The target is a putative thioesterase domain-containing protein from Anaerotignum.

Target sequence: MDTKAFTSFLHSNIPLTEFMDIQAETYTPEKMVLSVPFAQNKNDKNTGFAGSISALMTVCGWSVMYANFHELLPKGNIVAQKTQLRYIAPITSDFRAECICNDPESKQALLDSFAERGKGKLILNIQCFCGDLLAAEMEATYYITK

Starting antibody Fv, with VH and VL each numbered sequentially: VH: EVQLQQSGAELVKPGASVKLSCTASGFTFTKYFMHWVKQRPEQGLEWIGRIRPIDGDTKYDPKFQGKATITADTSSNTAYLQLSSLTSEDTAVYYCARMGKDAYWGQGTTLTVSS VL: DIVLTQSQKFMSTSVGDRVSVTCKASQNVEYDLAWYQQKPGQSPKALIYSAIYRESGVPDRFTGSGSGTDFTLTISNVQSEDLAEYFCQQLNSYPRTFGGGTKLEIK

The two are predicted to dock like this:
């Protein structure tokens, strides 16, 4: 699935992502980059809306789970269990969430646990950037469960 | 406290290569882009490129494509700038920097290319 | 490449004055502009990020303003230690270009 197809997939299955105008810039099992325009995602103070930042970062982590484990979805569901979000700096232009998932052992541990116990988890770290400015960081626990 | 400790001054001959280092402390190295900047009196500040240490992703100014190679070692919290086929035009002070909020610049490394 | 023009290369002022250093971008960079101070013999020090936000520890006499293409660093109540060169940098597009610098001399 290329980035245009994944963008359409998100918009079709998660309608808020279309309203936010989320675009997939990178879609691989190891790296996910999702961007949004500032205009649809700003607050009353003309900075990035905290809710949009949180939603974008959460969808970014969800998208990593999907890219790695979508073949399990007929038998399970991807859910976010816990997120811890720190807002670091105001956002004043178009912004993006990035998630790196390059630990094969953690991915295999999830697969083994899902096969054995019907659930598996992965802890992901997501960053929100405005240009080169780190504006927010999130640690998120995702499960895939039967 | 944030620190970016750069390697010492270099005196090298034309045609050689050099590898400059920038060791980070006081922050989580993998969370931030690391930038390299060249400074010459006549040319001011020139952005060379940057790396994202966690996945090695790089961007370069096209002017430095083929001249500069930026790498990072997350186990030592160190970013590197390698410059190849050195000429007198490469004589400069080179900075590593973290940019955006809480920006911080290293002390600089002076490179002199002389025969 | 986005060109940043600092139209005045040199400025001269006196302690207590108010000075403005300008930076004009060739394209819209929104708020993605930083200001740096470089004193003689030192590395650059960050003053302003995202055009208008002061870095921690920077005196409040330094103020960033503007957006889009026209940006200003204002130094109120200039002090003798403000003798430096001032650079803008855009962080909107690659490459992350700098302005040519403005050297502030203090009488």
């Amino acid at each position: 699935m290329d980035t245009k197809a994944f963008t359409s997939f998100l918009h079709s299955n998660i309608p808020l992502t279309e309203f936010m105008d989320i675009q997939a810039e990178t879609y691989t099992p190891e790296k996910m980059v999702l961007s949004v325009p500032f205009a649809q995602n700003k607050n009353d103070k003309n900075t990035g809306f905290a809710g949009s930042i949180s939603a974008l970062m959460t969808v970014c982590g969800w998208s990593v789970m999907y890219a790695n484990f979508h073949e399990l979805l007929p038998k399970g569901n991807i859910v976010a269990q816990k997120t811890q979000l720190r807002y670091i700096a105001p956002i004043t232009s178009d912004f993006r969430a990035e998630c790196i998932c390059n630990d094969p052992e953690s991915k295999q541990a999830l697969l083994d646990s899902f096969a054995e116990r019907g659930k598996g988890k992965l802890i992901l770290n997501i960053q929100c950037f405005c240009g080169d400015l780190l504006a927010a960081e999130m640690e998120a626990t995702y499960y895939i469960t039967k | 406290e944030v620190q970016l400790q750069q390697s010492g001054a270099e005196l090298v001959k034309p045609g050689a290569s050099v590898k400059l280092s920038c060791t980070a402390s006081g922050f989580t190295f993998t969370k931030y882009f690391m930038h390299w900047v060249k400074q010459r009196p006549e040319q001011g500040l020139e952005w060379i490129g940057r790396i994202r240490p966690i996945d090695g992703d790089t961007k370069y100014d096209p002017k430095f494509q083929g001249k500069a190679t930026i790498t990072a070692d997350t186990s030592s919290n160190t970013a590197y700038l390698q410059l190849s086929s050195l000429t007198s035009e490469d004589t400069a002070v080179y900075y590593c920097a973290r940019m955006g909020k809480d920006a911080y610049w290293g002390q600089g490394t002076t490179l002199t290319v002389s025969s | 490449d986005i060109v940043l023009t600092q139209s005045q290369k040199f400025m001269s002022t006196s302690v207590g004055d108010r000075v403005s250093v300008t930076c004009k971008a060739s394209q819209n960079v929104e708020y993605d502009l930083a200001w740096y101070q470089q004193k003689p013999g030192q590395s650059p020090k960050a003053l302003i990020y995202s055009a208008i936000y002061r870095e921690s520890g920077v005196p409040d006499r330094f103020t960033g303003s503007g957006s889009g293409t026209d940006f200003t660093l204002t130094i109120s109540n200039v002090q003798s230690e403000d003798l430096a060169e001032y650079f803008c940098q855009q962080l909107n597009s690659y490459p992350r270009t700098f302005g040519g610098g403005t050297k502030l001399e203090i009488k």

All structures and binding outcomes here are computer predictions, and none has been measured in an experiment.

Q: What does VH G100S + VL Y49Q do to the starting design?

A: Computed binding goes down sharply. In CDR-H3, serine only grazes target L133, as glycine did. In the VL framework, Y49 brushed target A89, P90 and L133, while glutamine makes no lasting contact. This nonpolar patch may prefer a ring, or VH 100 may need glycine's flexibility.

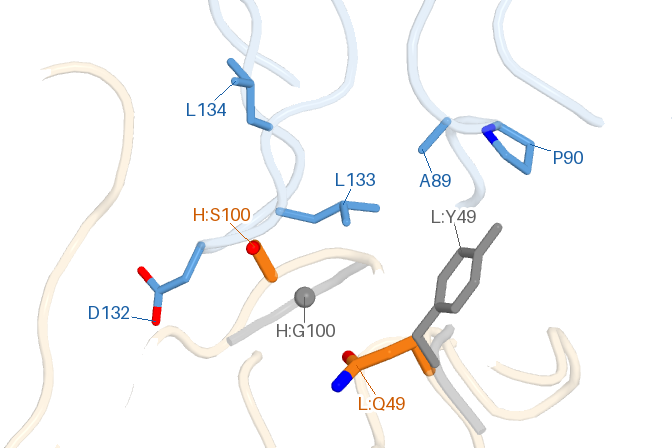
VL Y49Q and VH G100S near target A89, P90 and L133, with old side chains gray, new ones orange and target residues blue. Throughout, dashed lines are the polar contacts of just the one model drawn; some don't hold up in repeat predictions, and the text doesn't count them.

Q: How does the starting design respond to VH G100F + VL Y31F?

A: It ranks far lower. Originally, G100 lay near target L133, and Y31 in CDR-L1 rested on target T92. The model cannot place the new design with confidence, so crowding by a ring in place of glycine is only a guess.

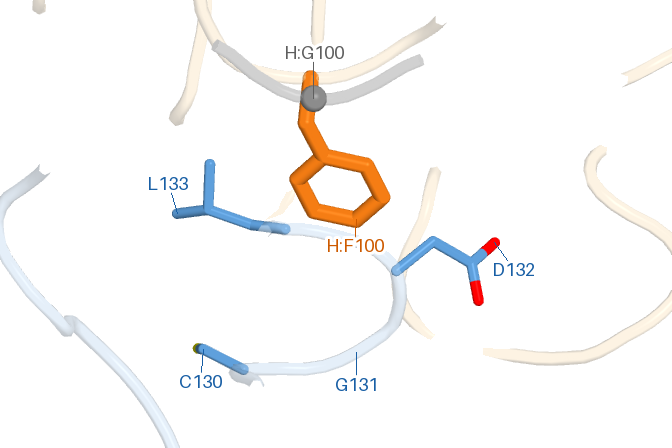
VH G100F beside target C130, G131, D132 and L133.

Q: What about VL Y49K + Y53K?

A: Predicted affinity falls steeply, and no reliable pose emerges. Y53 in CDR-L2 lay against target P90, which Y49 also brushed. Flexible, charged lysines are probably poor substitutes for flat rings against a proline.

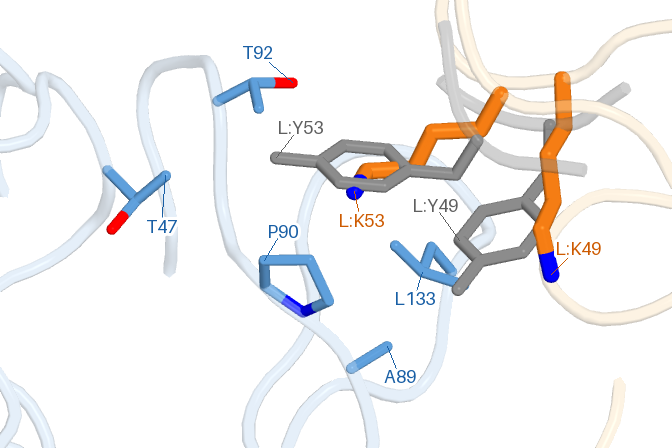
VL Y49K and Y53K near target A89, P90 and L133.

Q: Where does VH H35I + I54M + M99G + K101Y rank?

A: Far below the start, with its placement uncertain. H35 (CDR-H1) and, lightly, M99 (CDR-H3) touched target D132, while I54 (CDR-H2) skimmed target I100 and N102. K101 (CDR-H3) hydrogen-bonded to the backbone of target I88. With all the heavy-chain loops altered, no single cause stands out.

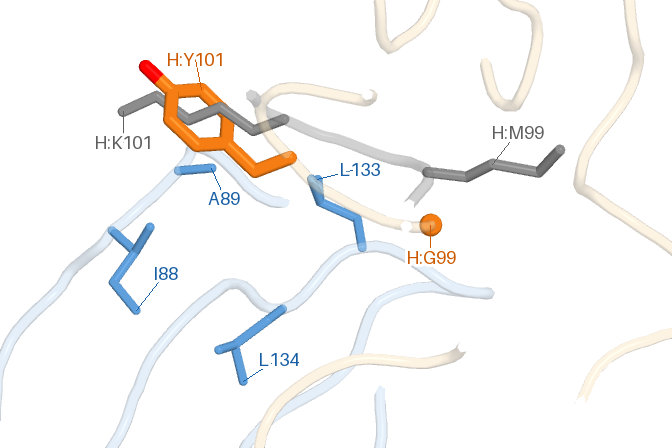
VH K101Y and M99G near target I88, A89 and L133.

Q: And VH K31N + I54V?

A: Computed binding goes down a long way, without a dependable pose. VH K31 in CDR-H1 formed a salt bridge with target E137 and a backbone hydrogen bond to target Q127. Neutral asparagine cannot supply that charge, and valine shortens a side chain already just reaching target I100.

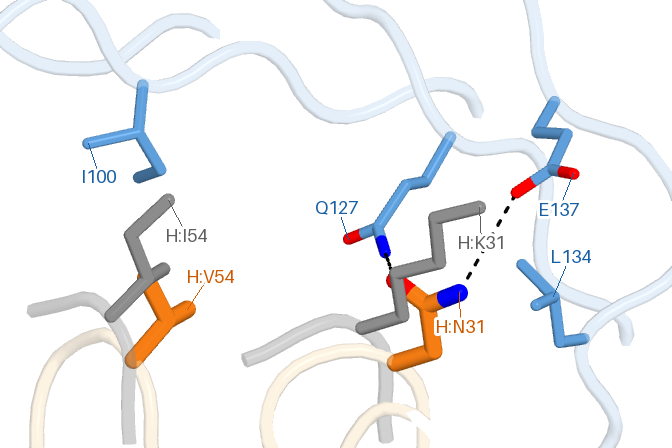
VH K31N and I54V near target I100, Q127 and E137.

Q: What happens with VH H35R + VL R96S?

A: The design ranks lower. VL R96 in CDR-L3 formed a salt bridge with target D132, and VH H35 lay against the same aspartate. Neither replacement holds a contact, so the relocated arginine does not recover the charge pair. VH K101 also loses its bond to target I88.

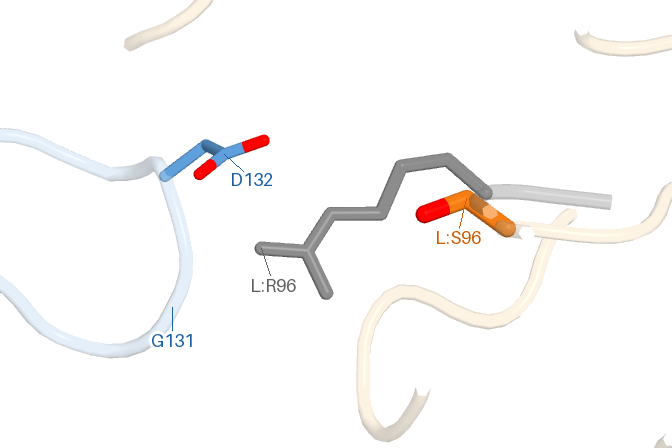
VL R96S beside target G131 and D132.

Q: How does VL D32L + L91F compare with the start?

A: Predicted affinity rises, making this the best design so far. In CDR-L1, L32 trades a hydrogen bond to target S93 for packing on S93 and C130. In CDR-L3, F91 settles against target G131 and D132, which leucine only brushed. VL E30 now bonds to S93, while VH H35's packing and VL Y94's hydrogen bond at D132 are lost. The closer nonpolar fit plausibly outweighs these losses.

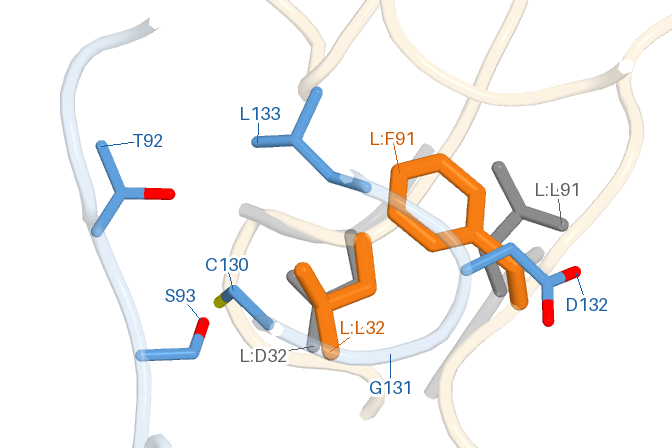
VL D32L and L91F near target S93, C130, G131 and D132.

Q: What does adding VH Y32F + M99F do?

A: Computed binding goes up, and both changes carry forward. F32 in CDR-H1 lies on target L134 as tyrosine did, without the hydroxyl. F99 presses against target D132, which methionine hardly reached. That fuller contact may explain the gain, though neither change is tested alone.

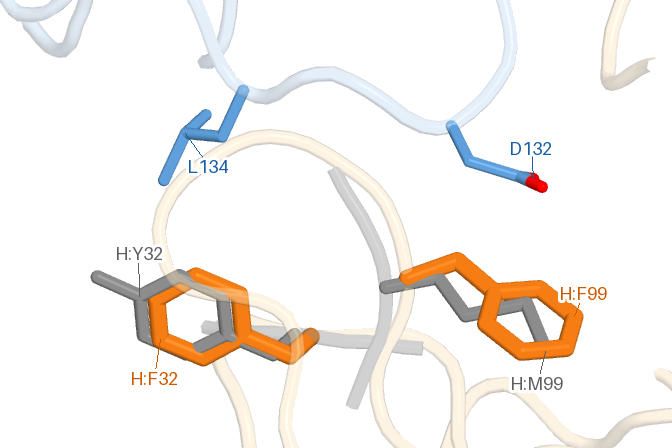
VH Y32F and M99F near target D132 and L134.

Q: How does VL Y31N + L32P + F91Y + R96F fare?

A: It ranks far below the best design so far. N31 still meets target T92, but P32 loses target C130, and Y91 only skims target G131 and D132. F96 touches D132 without a salt bridge. VH H35 gains a hydrogen bond to that aspartate, apparently too little compensation.

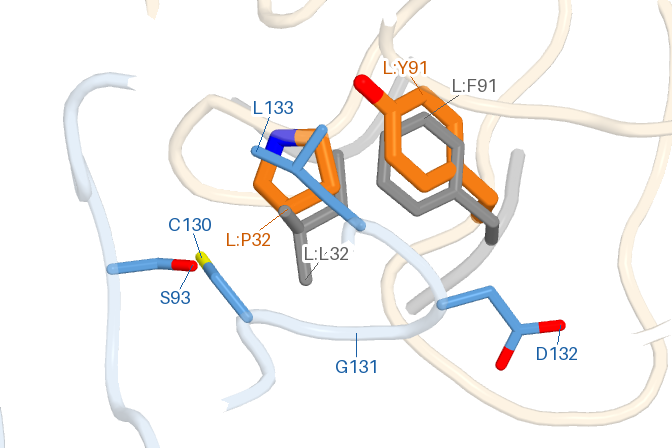
VL F91Y and L32P near target S93, C130, G131 and D132.

Q: What comes of VH R52S + D55N?

A: Predicted affinity falls sharply. In CDR-H2, R52 had a salt bridge to target E98, a hydrogen bond to target Q127 and packing on target I100, although it sat near the like-charged target K31. Serine keeps none of these. N55 still touches I100 but gives up aspartate's salt bridge to target K31. Either loss could contribute.

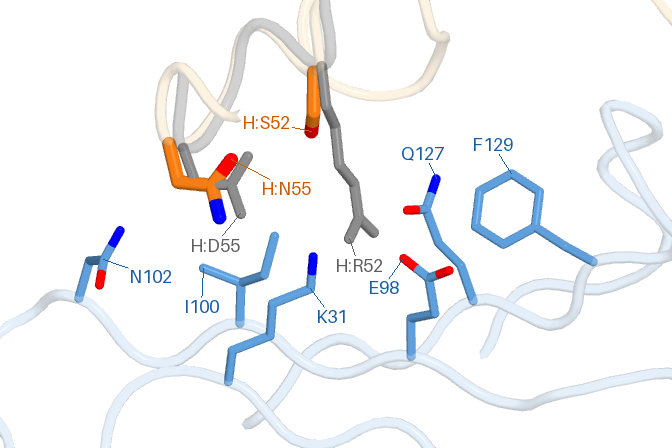
VH R52S and D55N near target K31, E98, I100 and Q127.

Q: And VH I54L + VL L32F?

A: Computed binding goes down steeply. In the best design so far, VH I54 packs on target I100 and hydrogen-bonds through its backbone to target N102. Leucine keeps only the packing, perhaps because its different branching shifts the loop. VL F32 adds target G131 to its contacts with S93 and C130, but more contact need not mean a better fit.

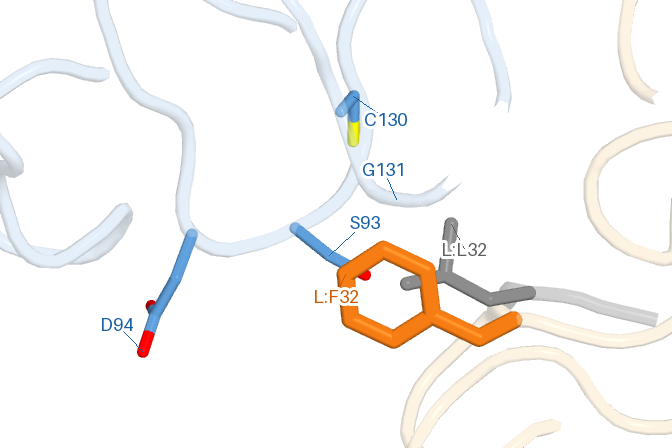
VL L32F beside target S93, C130 and G131.

Q: Where does VH H35F + D55N land?

A: It ranks lower. F35 lies closer against target D132 than histidine did, but N55 loses the salt bridge to target K31 and scarcely reaches target I100. VH I54's bond to target N102 also disappears. Both designs containing D55N do worse, suggesting that the negative charge matters.

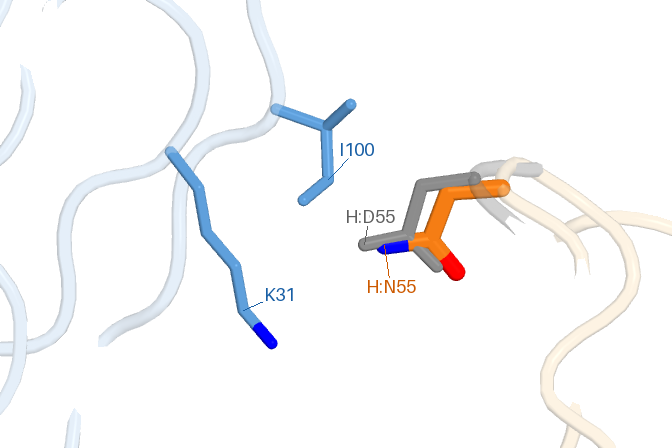
VH D55N beside target K31 and I100.

Q: What does VH R52N + VL E30D + Y31M + N92K do?

A: Predicted affinity rises, giving a new best design so far. VH N52 only brushes target E98 and I100, so arginine's bonds are dispensable in this combination. Removing its charge from beside target K31 may help. In CDR-L1, D30 hydrogen-bonds to target S93 without glutamate's close approach to the like-charged target D94, and M31 keeps the contact with target T92. K92 in CDR-L3, like asparagine before it, has no stable target contact. Less repulsion is a plausible explanation, but no change is isolated.

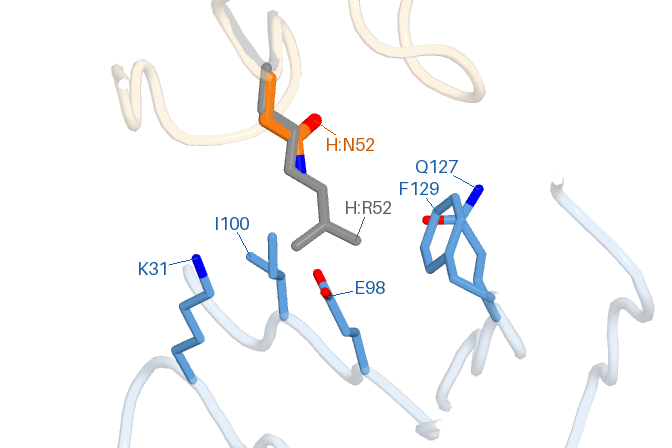
VH R52N near target K31, E98, I100 and Q127.

Q: What follows from VH D55Y + K101L + VL Y53L + F91Q?

A: The design ranks far lower. VH Y55 keeps target I100 but loses the salt bridge to target K31, and VH L101 drops the hydrogen bond to target I88. VL L53 hardly reaches target P90, while VL Q91 keeps target D132 but loses G131. Both polar bonds and ring packing suffer.

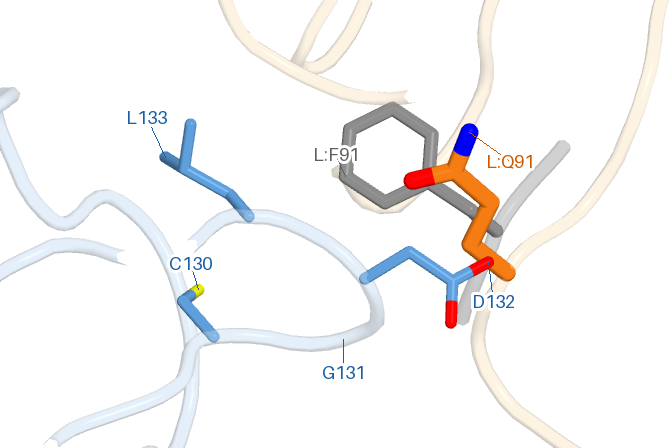
VL F91Q near target C130, G131 and D132.

Q: How about VH K31N + K101Y + VL M31R + F91L?

A: Computed binding goes down sharply. VH N31 hydrogen-bonds to target Q127 and touches target L134 but lacks the salt bridge to target E137. VH Y101 exchanges the bond to target I88 for packing on I88, A89 and L133. VL L91 loosens the contact with target G131 and D132. VL R31 gains a bond to target N46's backbone, apparently not enough to offset the losses.

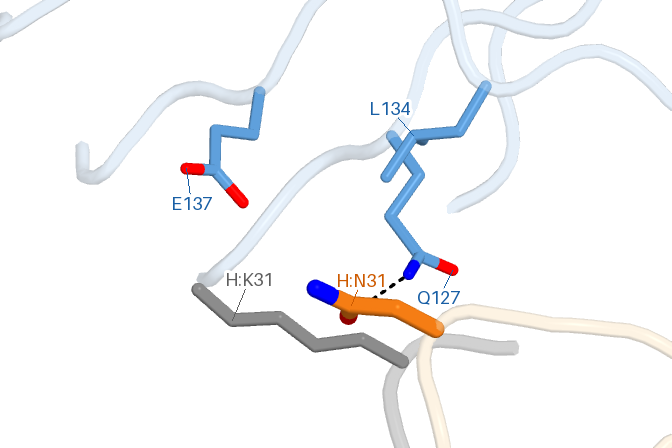
VH K31N near target Q127, L134 and E137.

Q: What is the effect of VH F32Y + F99M + K101Y + VL M31A?

A: Predicted affinity falls a long way. VH Y32 still rests on target L134, but VH M99 only grazes target D132, and the short VL A31 scarcely reaches target T92. VH Y101 again replaces a hydrogen bond with packing, which seems a poor trade.

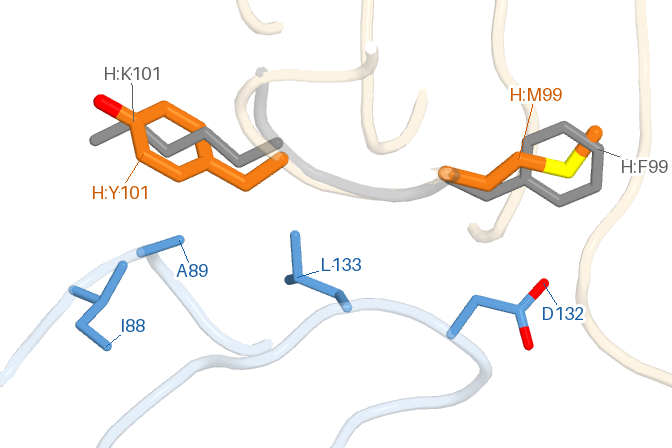
VH K101Y and F99M near target I88, A89, D132 and L133.

The best design overall ranks far above the start and has a confidently predicted interface. It carries VH Y32F + R52N + M99F and VL E30D + Y31M + D32L + L91F + N92K.

Final sequence: VH: EVQLQQSGAELVKPGASVKLSCTASGFTFTKFFMHWVKQRPEQGLEWIGRINPIDGDTKYDPKFQGKATITADTSSNTAYLQLSSLTSEDTAVYYCARFGKDAYWGQGTTLTVSS VL: DIVLTQSQKFMSTSVGDRVSVTCKASQNVDMLLAWYQQKPGQSPKALIYSAIYRESGVPDRFTGSGSGTDFTLTISNVQSEDLAEYFCQQFKSYPRTFGGGTKLEIK

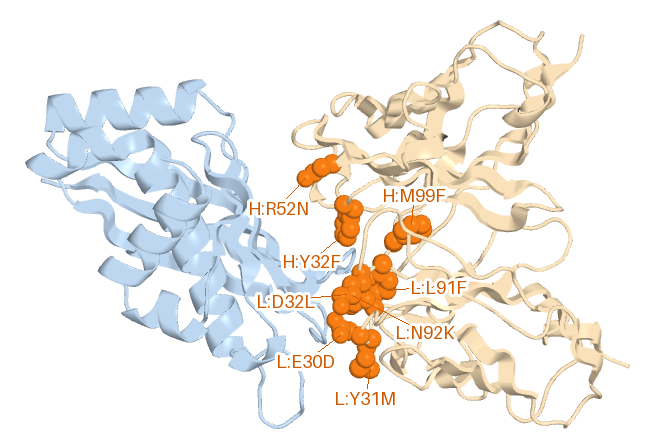
The final complex, with the target pale blue, the binder pale orange and side chains that differ from the start as orange spheres.

Because the changes come in groups, advice on single positions is an inference. The predictions favor complementary charges: VH K31 for target E137, VH D55 and D57 for target K31, and VL R96 for target D132. They also favor hydrogen bonds from VH K101 to target I88's backbone, from VH I54's backbone to target N102, and from VL D30 to target S93.

Around these, the predictions favor close, mostly nonpolar packing. Phenylalanines at VL 91 and VH 99 cover target G131 and D132, while those at VH 32 and 33 meet target L134 and F129. VL L32 fits target S93 and C130, VL M31 meets target T92, and tyrosines at VL 49 and 53 lie on target L133 and P90.

The predictions argue against neutralizing VH K31, VH D55 or VL R96, trading VH K101's hydrogen bond for bulk, replacing VH G100 or I54, swapping out VL Y49, Y53 or F91, and placing like charges near target K31 or D94.